# Design review: a helical minibinder for a DUF4440 protein

The starting design is a helical minibinder of 94 residues with no well-defined position on its target, a DUF4440 domain-containing protein from Gammaproteobacteria. All structures and outcomes here are computed rather than measured, with a model's assessment of the interface standing in for binding.

Target sequence: MTSEQQKALTKQLIALELQLHQAETRRNKALLNLLVANGFEEIASSGVRFNKAHVLQRLPEEQAPSVDAFDFEVRLLSKDLAQVLYKAKLRKAGEMQSKLSLRSSLWQLNSLGWQMVFHQGTAVLPASGPV

Starting binder: MSSELTEEQLEEIEEKIRKAHERIKRIAESGKGFSEEDIKLVAAELREILRAAKEAGLFEDVAKAIKFLFGRYFKLYPGLKKAFEEVYEEVKKE

Modelled complex:
């Protein structure tokens, strides 16, 4: 893969990750079904596991958090498997403070294009907060 | 709008989208462009998809998903874009 091809793929995968953060996308079950693989698994920061069926049921019903995603790294593990690593500051509606997490996603290439097969967020706790 | 969506309805819609996408990709990769017959076949497939979506209460959501998945082909092939827009309006009015 050339450097230019790798840069283009990196931009594509970051855009797909960001697409899944959009409230309009998260409310669209048909689009979620195209972006999320049938074997999808998520490990929440609570330790709870979610599959695709849960995502399709849960995301349209919840209010999407405000997400500021940055420091992306894309690792091409094979021609049809990529890992997207990044940091995210999330703020749920009604909350004053953003929470920082480290995020890891796996994307797999198939006949519909790239689909997410795995996502995990790891919370980064503040040392202490002011009173 | 229907609050219920079965896994079977989503799978049916996805399969129809997959078949239409594979046809468009194959024709685009041939280098010959889209003939009138090609556009008629794709339009029929898109009509089936949007009718299934409307029955499931997902018409607008599926239309947006089609635009997302097929968008680069619609930009490269205006006849294809026009066919989708015509089918969209046709099925919306049904």
């Amino acid at each position: 893969m050339t450097s230019e091809q790798q840069k283009a793929l990196t931009k594509q995968l970051i855009a797909l990750e960001l697409q899944l953060h959009q409230a309009e996308t998260r409310r669209n079950k048909a689009l979620l079904n195209l972006l999320v693989a049938n074997g999808f698994e998520e490990i929440a920061s609570s330790g709870v596991r979610f599959n695709k069926a849960h995502v399709l049921q849960r995301l349209p019903e919840e209010q999407a958090p405000s997400v500021d995603a940055f420091d992306f790294e894309v690792r091409l593990l094979s021609k049809d498997l990529a890992q997207v690593l990044y940091k995210a500051k999330l703020r749920k509606a009604g909350e004053m403070q953003s929470k920082l997490s480290l995020r890891s996603s796996l994307w797999q290439l198939n006949s519909l294009g790239w689909q997410m097969v795995f996502h995990q967020g790891t919370a980064v706790l503040p040392a202490s907060g002011p009173v | 709008m229907s609050s219920e969506l079965t896994e079977e309805q989503l799978e049916e819609i996805e399969e129809k989208i997959r078949k239409a996408h594979e046809r468009i990709k194959r024709i685009a990769e041939s280098g010959k462009g889209f003939s009138e017959e090609d556009i008629k076949l794709v339009a029929a497939e898109l009509r089936e998809i949007l009718r299934a979506a409307k029955e499931a209460g997902l018409f607008e959501d599926v239309a947006k998903a089609i635009k997302f998945l097929f968008g680069r082909y619609f930009k490269l092939y205006p006849g294809l874009k026009k066919a989708f827009e015509e089918v969209y309006e046709e099925v919306k009015k049904e």

Each variant is compared with the parent sequence, meaning the best design up to that point. Substitutions are always in the binder.

## 1. Lys64→Arg

Lys64, on helix 3, has no assignable partner while the parent's placement is uncertain. The variant ranks worse. Arginine keeps the positive charge in a broader group, but this binder also fails to settle on the target, so no contact explains the decline.

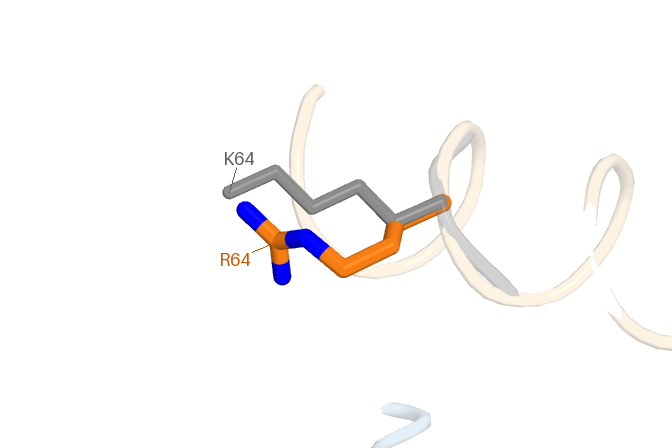
Lys64→Arg, with the old binder overlaid on the new pose and no target residue near enough to draw; close-ups show old side chains in gray, new ones in orange and target residues in blue. The close-ups each come from a single predicted structure, whose polar contacts are dashed; a bond that most other predictions lack is treated as absent in the text.

## 2. Arg18→Gln

Arg18 lies on helix 1, its contacts likewise unknown. Glutamine is inferior by the score. It can still hydrogen-bond but gives up charge and reach, and without a reliable pose it is unclear whether either loss matters.

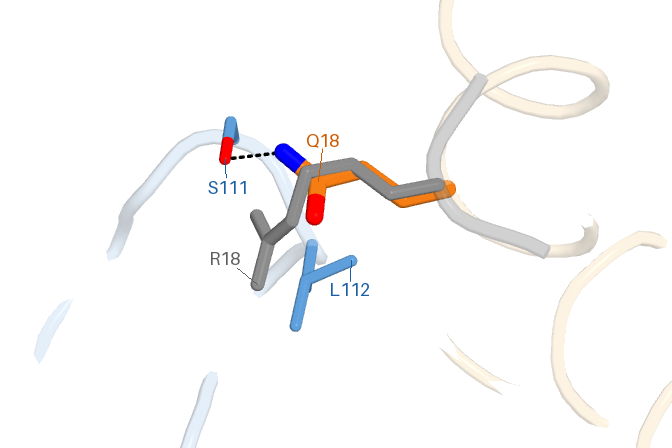
Arg18→Gln, shown with target Ser111 and Leu112.

## 3. Asp61→Leu

This substitution exchanges a short acidic side chain on helix 3, with no established partner, for a hydrophobic one. It is computed to be unfavorable. The added nonpolar surface produces no convincing docking arrangement.

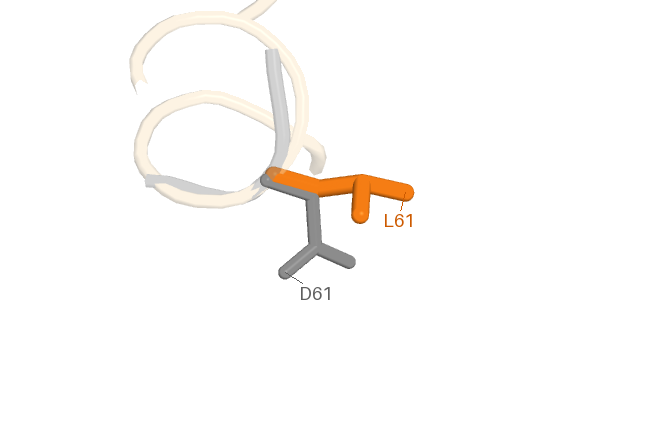
Asp61→Leu, with the old binder overlaid on the new pose and no target residue within drawing range.

## 4. Arg18→Asn

Arg18, still without defined contacts, becomes a short amide. The change is expected to reduce affinity, and the placement remains unresolved. Two neutral amides have now fallen short here, suggesting that arginine's length or charge is useful.

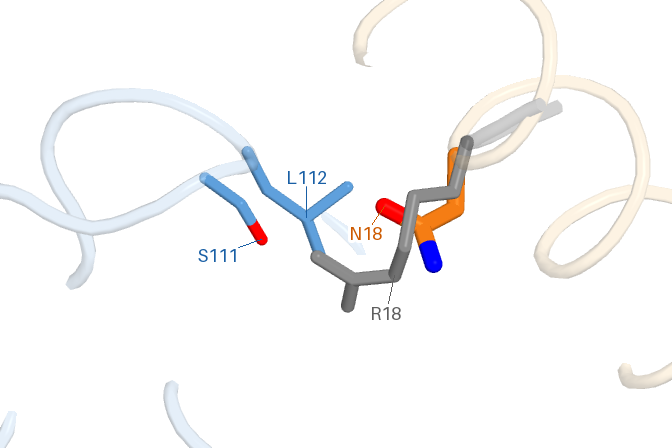
Arg18→Asn, alongside target Ser111 and Leu112.

## 5. Lys64→Glu

The charge at position 64 is reversed, again with no known contact at stake. This variant ranks worse and has no dependable pose. Since arginine was also inferior, the preference for lysine seems to involve more than charge.

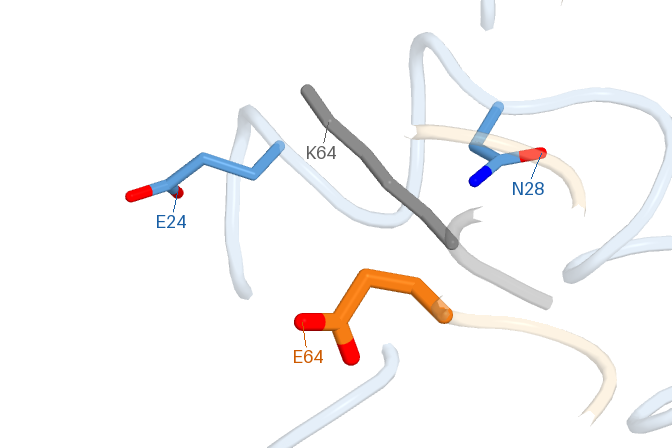
Lys64→Glu, with target Glu24 and Asn28.

## 6. Val62→Asp

Val62 is a small hydrophobic residue on helix 3 with no identified target partner. Aspartate is computed to be unfavorable, and the binder stays unplaced. A charge could disturb packing among the binder's own helices, though that is conjecture.

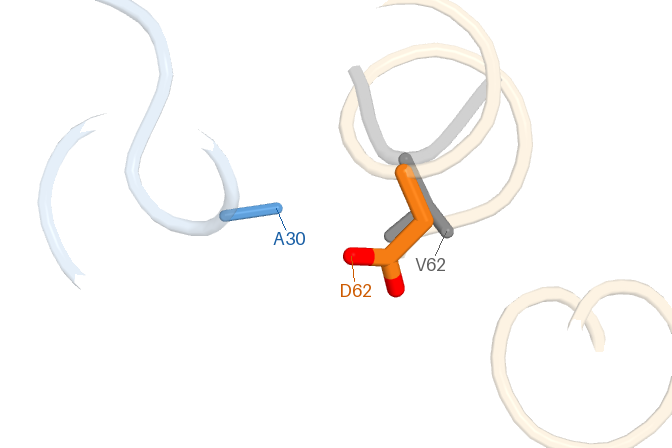
Val62→Asp, shown with target Ala30.

## 7. Glu22→Ala/Asp61→Leu

Two acidic residues, on helices 1 and 3, become nonpolar; neither has a known contact in the parent. The pair is inferior by the score and yields no trustworthy pose. Leu61 was already unfavorable alone, so Ala22 does not rescue it, but the alanine's own effect is unclear.

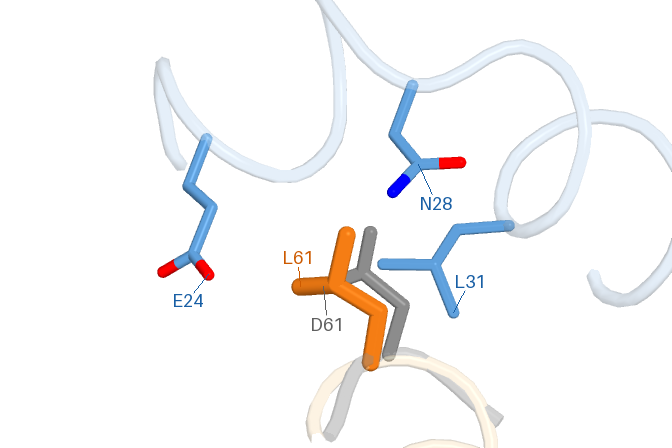
Asp61→Leu, with the old binder overlaid on the new pose and target Glu24, Asn28 and Leu31 drawn.

## 8. Thr6→Glu

Thr6 sits at the start of helix 1, with no assignable target contact. Glutamate ranks better, and this variant becomes the parent sequence.

The binder now has a credible pose, in which Glu6 grazes target Lys29. Attraction between the opposite charges may help orient it, and glutamate also suits the first turn of a helix. So light a contact may not be the whole explanation.

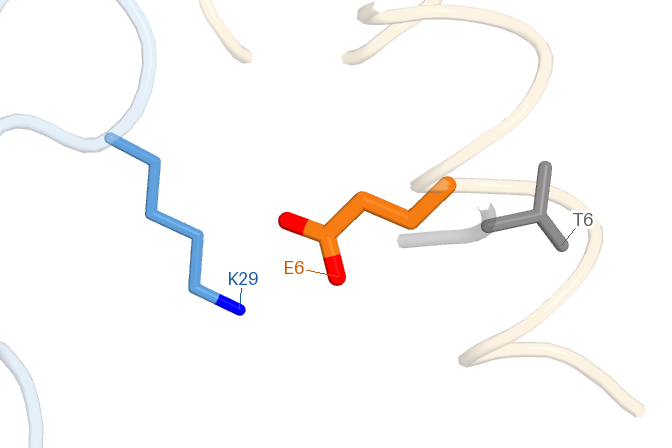
Thr6→Glu, next to target Lys29.

## 9. Val42→Ile

Val42, on helix 2, makes no consistent contact with the target. Adding a carbon leaves the ranking essentially unchanged, and valine is kept. Ile42 also finds no lasting partner, so the extra bulk probably has nothing to offer the interface.

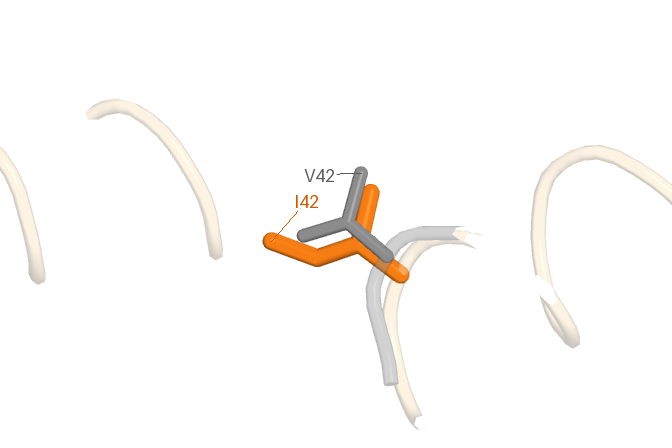
Val42→Ile, with no target residue close enough to appear.

## 10. Lys64→Tyr/Phe68→Tyr

Both positions are on helix 3. Lys64 lies against target Glu24 and forms a salt bridge with it, while Phe68 rests on target Leu16, Leu31 and Leu35. The double substitution is expected to reduce affinity sharply.

The defined pose disappears. Tyr64 cannot supply the positive charge, and Tyr68 would bring a hydroxyl to a leucine patch poorly equipped to hydrogen-bond with it. Either could be responsible.

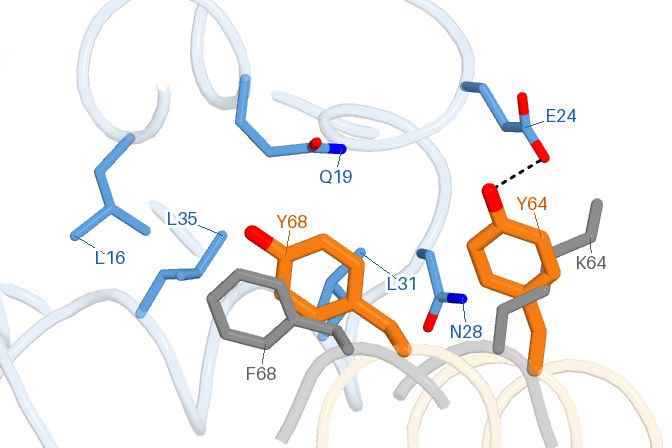
Lys64→Tyr/Phe68→Tyr, with target Leu16, Gln19, Glu24, Asn28, Leu31 and Leu35.

## 11. Lys64→Asn/Leu69→Ile

Lys64, the partner of target Glu24, changes together with Leu69, which nestles against target Leu34 and Leu112. The variant ranks far worse and can no longer be placed reliably.

Asparagine cannot form the salt bridge, and isoleucine, branched nearer the backbone, may fit less well than leucine. Losing Lys64 is common to this variant and the last, which makes it a suspect without isolating it.

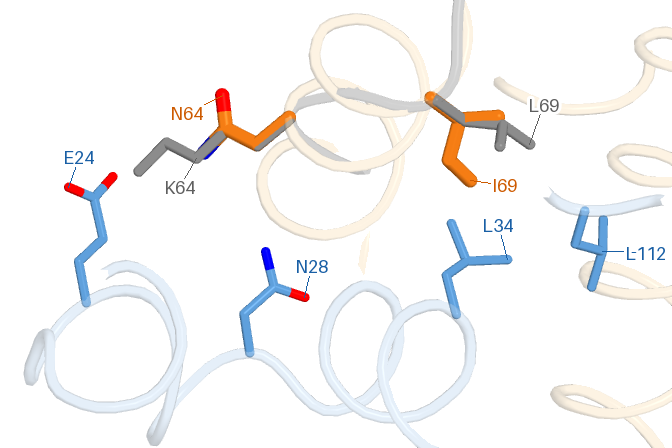
Lys64→Asn/Leu69→Ile, with the variant overlaid on the earlier design's pose and target Glu24, Asn28, Leu34 and Leu112 drawn.

## 12. His21→Met/Lys25→Asn

On helix 1, His21 hydrogen-bonds to the backbone of target Ser111 and leans on target Leu112. Lys25 has no persistent target contact. This pair is far superior by the score, and both substitutions are carried forward.

Met21 only brushes Ser111 and Leu112, and Asn25 just reaches Ser111. Elsewhere, binder Glu14 gains packing against target Leu34, while binder Leu69 loses its contact with Leu112. The new side chains' contacts hardly explain so large a gain. Helix 1 may be seating itself better, but neither substitution can be credited alone.

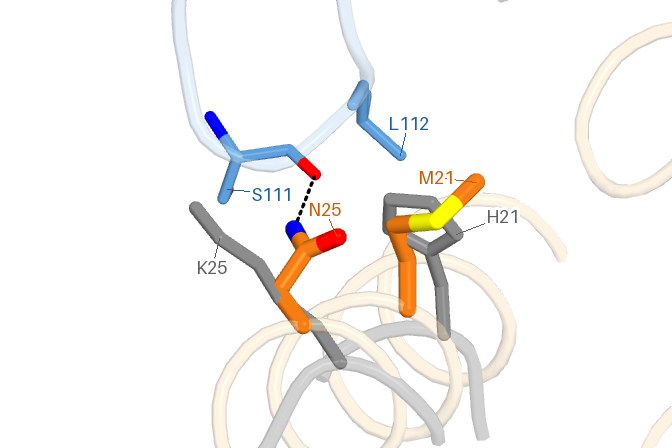
His21→Met/Lys25→Asn, beside target Ser111 and Leu112.

## 13. Arg18→His/Arg72→Asn

Arg18 hydrogen-bonds to target Ser111 and lies along target Leu112, whereas Arg72, on helix 3, has no regular target partner. Replacing both is computed to be strongly unfavorable, and the pose becomes uncertain.

Arginine combines a long aliphatic stem for packing with a polar tip, a reach that histidine lacks. That fits the earlier results for glutamine and asparagine at position 18, although Asn72 may contribute too.

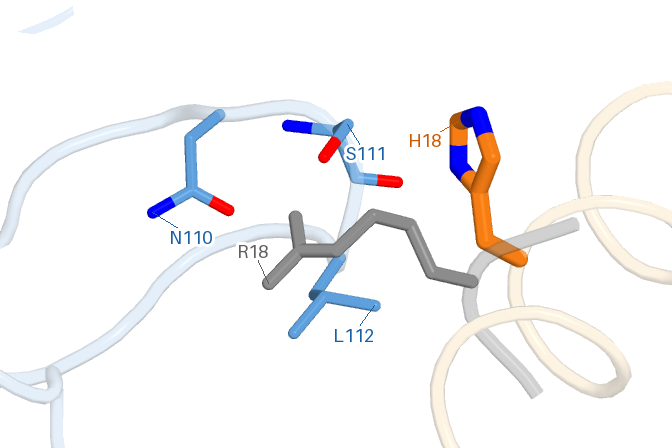
Arg18→His, with target Asn110, Ser111 and Leu112.

## 14. Glu7→Met

Glu7, early in helix 1, does not steadily engage the target. Methionine is expected to enhance affinity and joins the parent sequence.

Met7 packs against target Leu56. Its flexible, nonpolar side chain probably covers hydrophobic surface that suited the charged glutamate poorly, extending the interface.

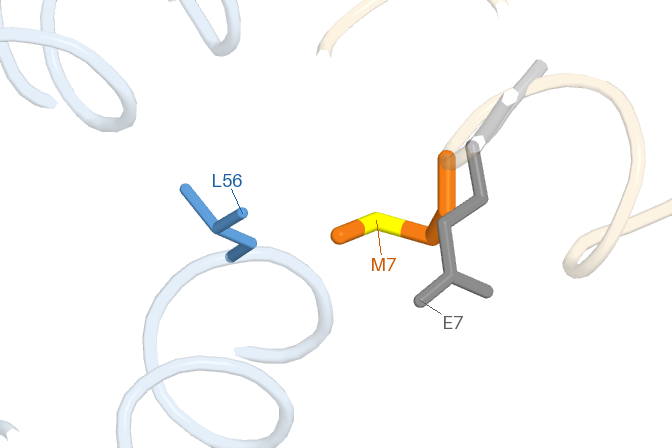
Glu7→Met, against target Leu56.

## 15. Ser3→Gln/Val62→Ala

Ser3, near the amino terminus, lightly contacts target Gln57, and Val62 skims target Ala30. The variant is inferior by the score.

Gln3 packs more fully against Gln57, and Ala62 still just meets Ala30. Binder Leu10 gains a backbone hydrogen bond to target Asn33 but loses its packing on Ala30. That loss, or poorer internal packing without valine, may outweigh the new contacts; the two substitutions cannot be separated.

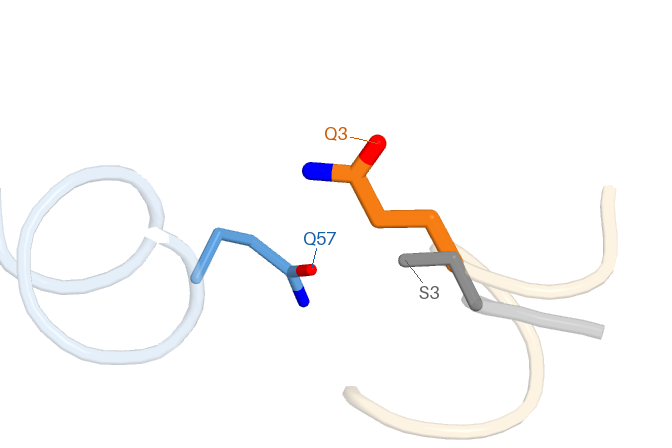
Ser3→Gln, next to target Gln57.

## 16. Glu6→Lys/Leu10→Arg

In the current parent, Glu6 forms a salt bridge with target Lys29, and Leu10 sits against target Lys29 and Ala30. With both made basic, the binder ranks far worse and loses its defined placement.

Two positive charges near Lys29 would likely replace attraction with repulsion, and arginine may also spoil the leucine's nonpolar fit. Their individual shares are unknown.

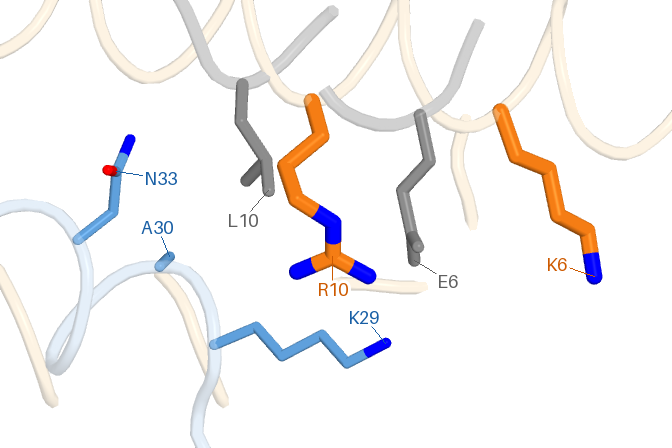
Glu6→Lys/Leu10→Arg, with target Lys29, Ala30 and Asn33.

## What the target wants from a binder

The best design is variant 14, carrying Thr6→Glu/Glu7→Met/His21→Met/Lys25→Asn. It ranks far better than the start, and its interface is predicted with confidence.

Final binder: MSSELEMEQLEEIEEKIRKAMERINRIAESGKGFSEEDIKLVAAELREILRAAKEAGLFEDVAKAIKFLFGRYFKLYPGLKKAFEEVYEEVKKE

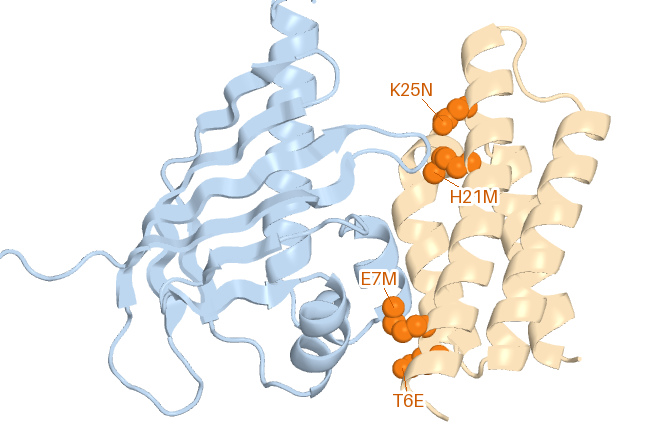
The whole final complex, with the target in pale blue, the binder in pale orange and side chains that differ from the start as orange spheres.

The predictions favor a hydrophobic center supplied mainly by helix 3. Binder Phe68 covers target Leu16, Gln19, Leu31 and Leu35, and the small Ala65 meets Leu31. Leu69 and, from helix 1, Ile17 share target Leu34. Beside this center, the preferred residues are lysine at 64, paired with target Glu24, and aspartate at 61, which packs on target Asn28 and makes a backbone hydrogen bond with it.

Along helix 1, the model favors an acid at 6 for target Lys29, and nonpolar side chains at 7 for Leu56 and at 10 for Lys29 and Ala30. Binder Glu14 hydrogen-bonds to target Asn33 and packs on Leu34 and Leu112. Long polar side chains serve the target's Ser111–Leu112 loop: Arg18 and Glu22 both hydrogen-bond to Ser111, and Arg18 also lies on Leu112. Met21 and Asn25 are best kept together, despite their light contacts. Several of these preferences rest on modelled contacts or paired substitutions only.

The predictions argue against placing positive charges near target Lys29, shortening Arg18, or replacing Lys64, even with arginine. Leucine at 61 and aspartate at 62 are also disfavored, though they were tried only before the binder had a defined pose. Changes to Phe68 and Leu69 warrant caution, but each was tested only alongside the loss of Lys64.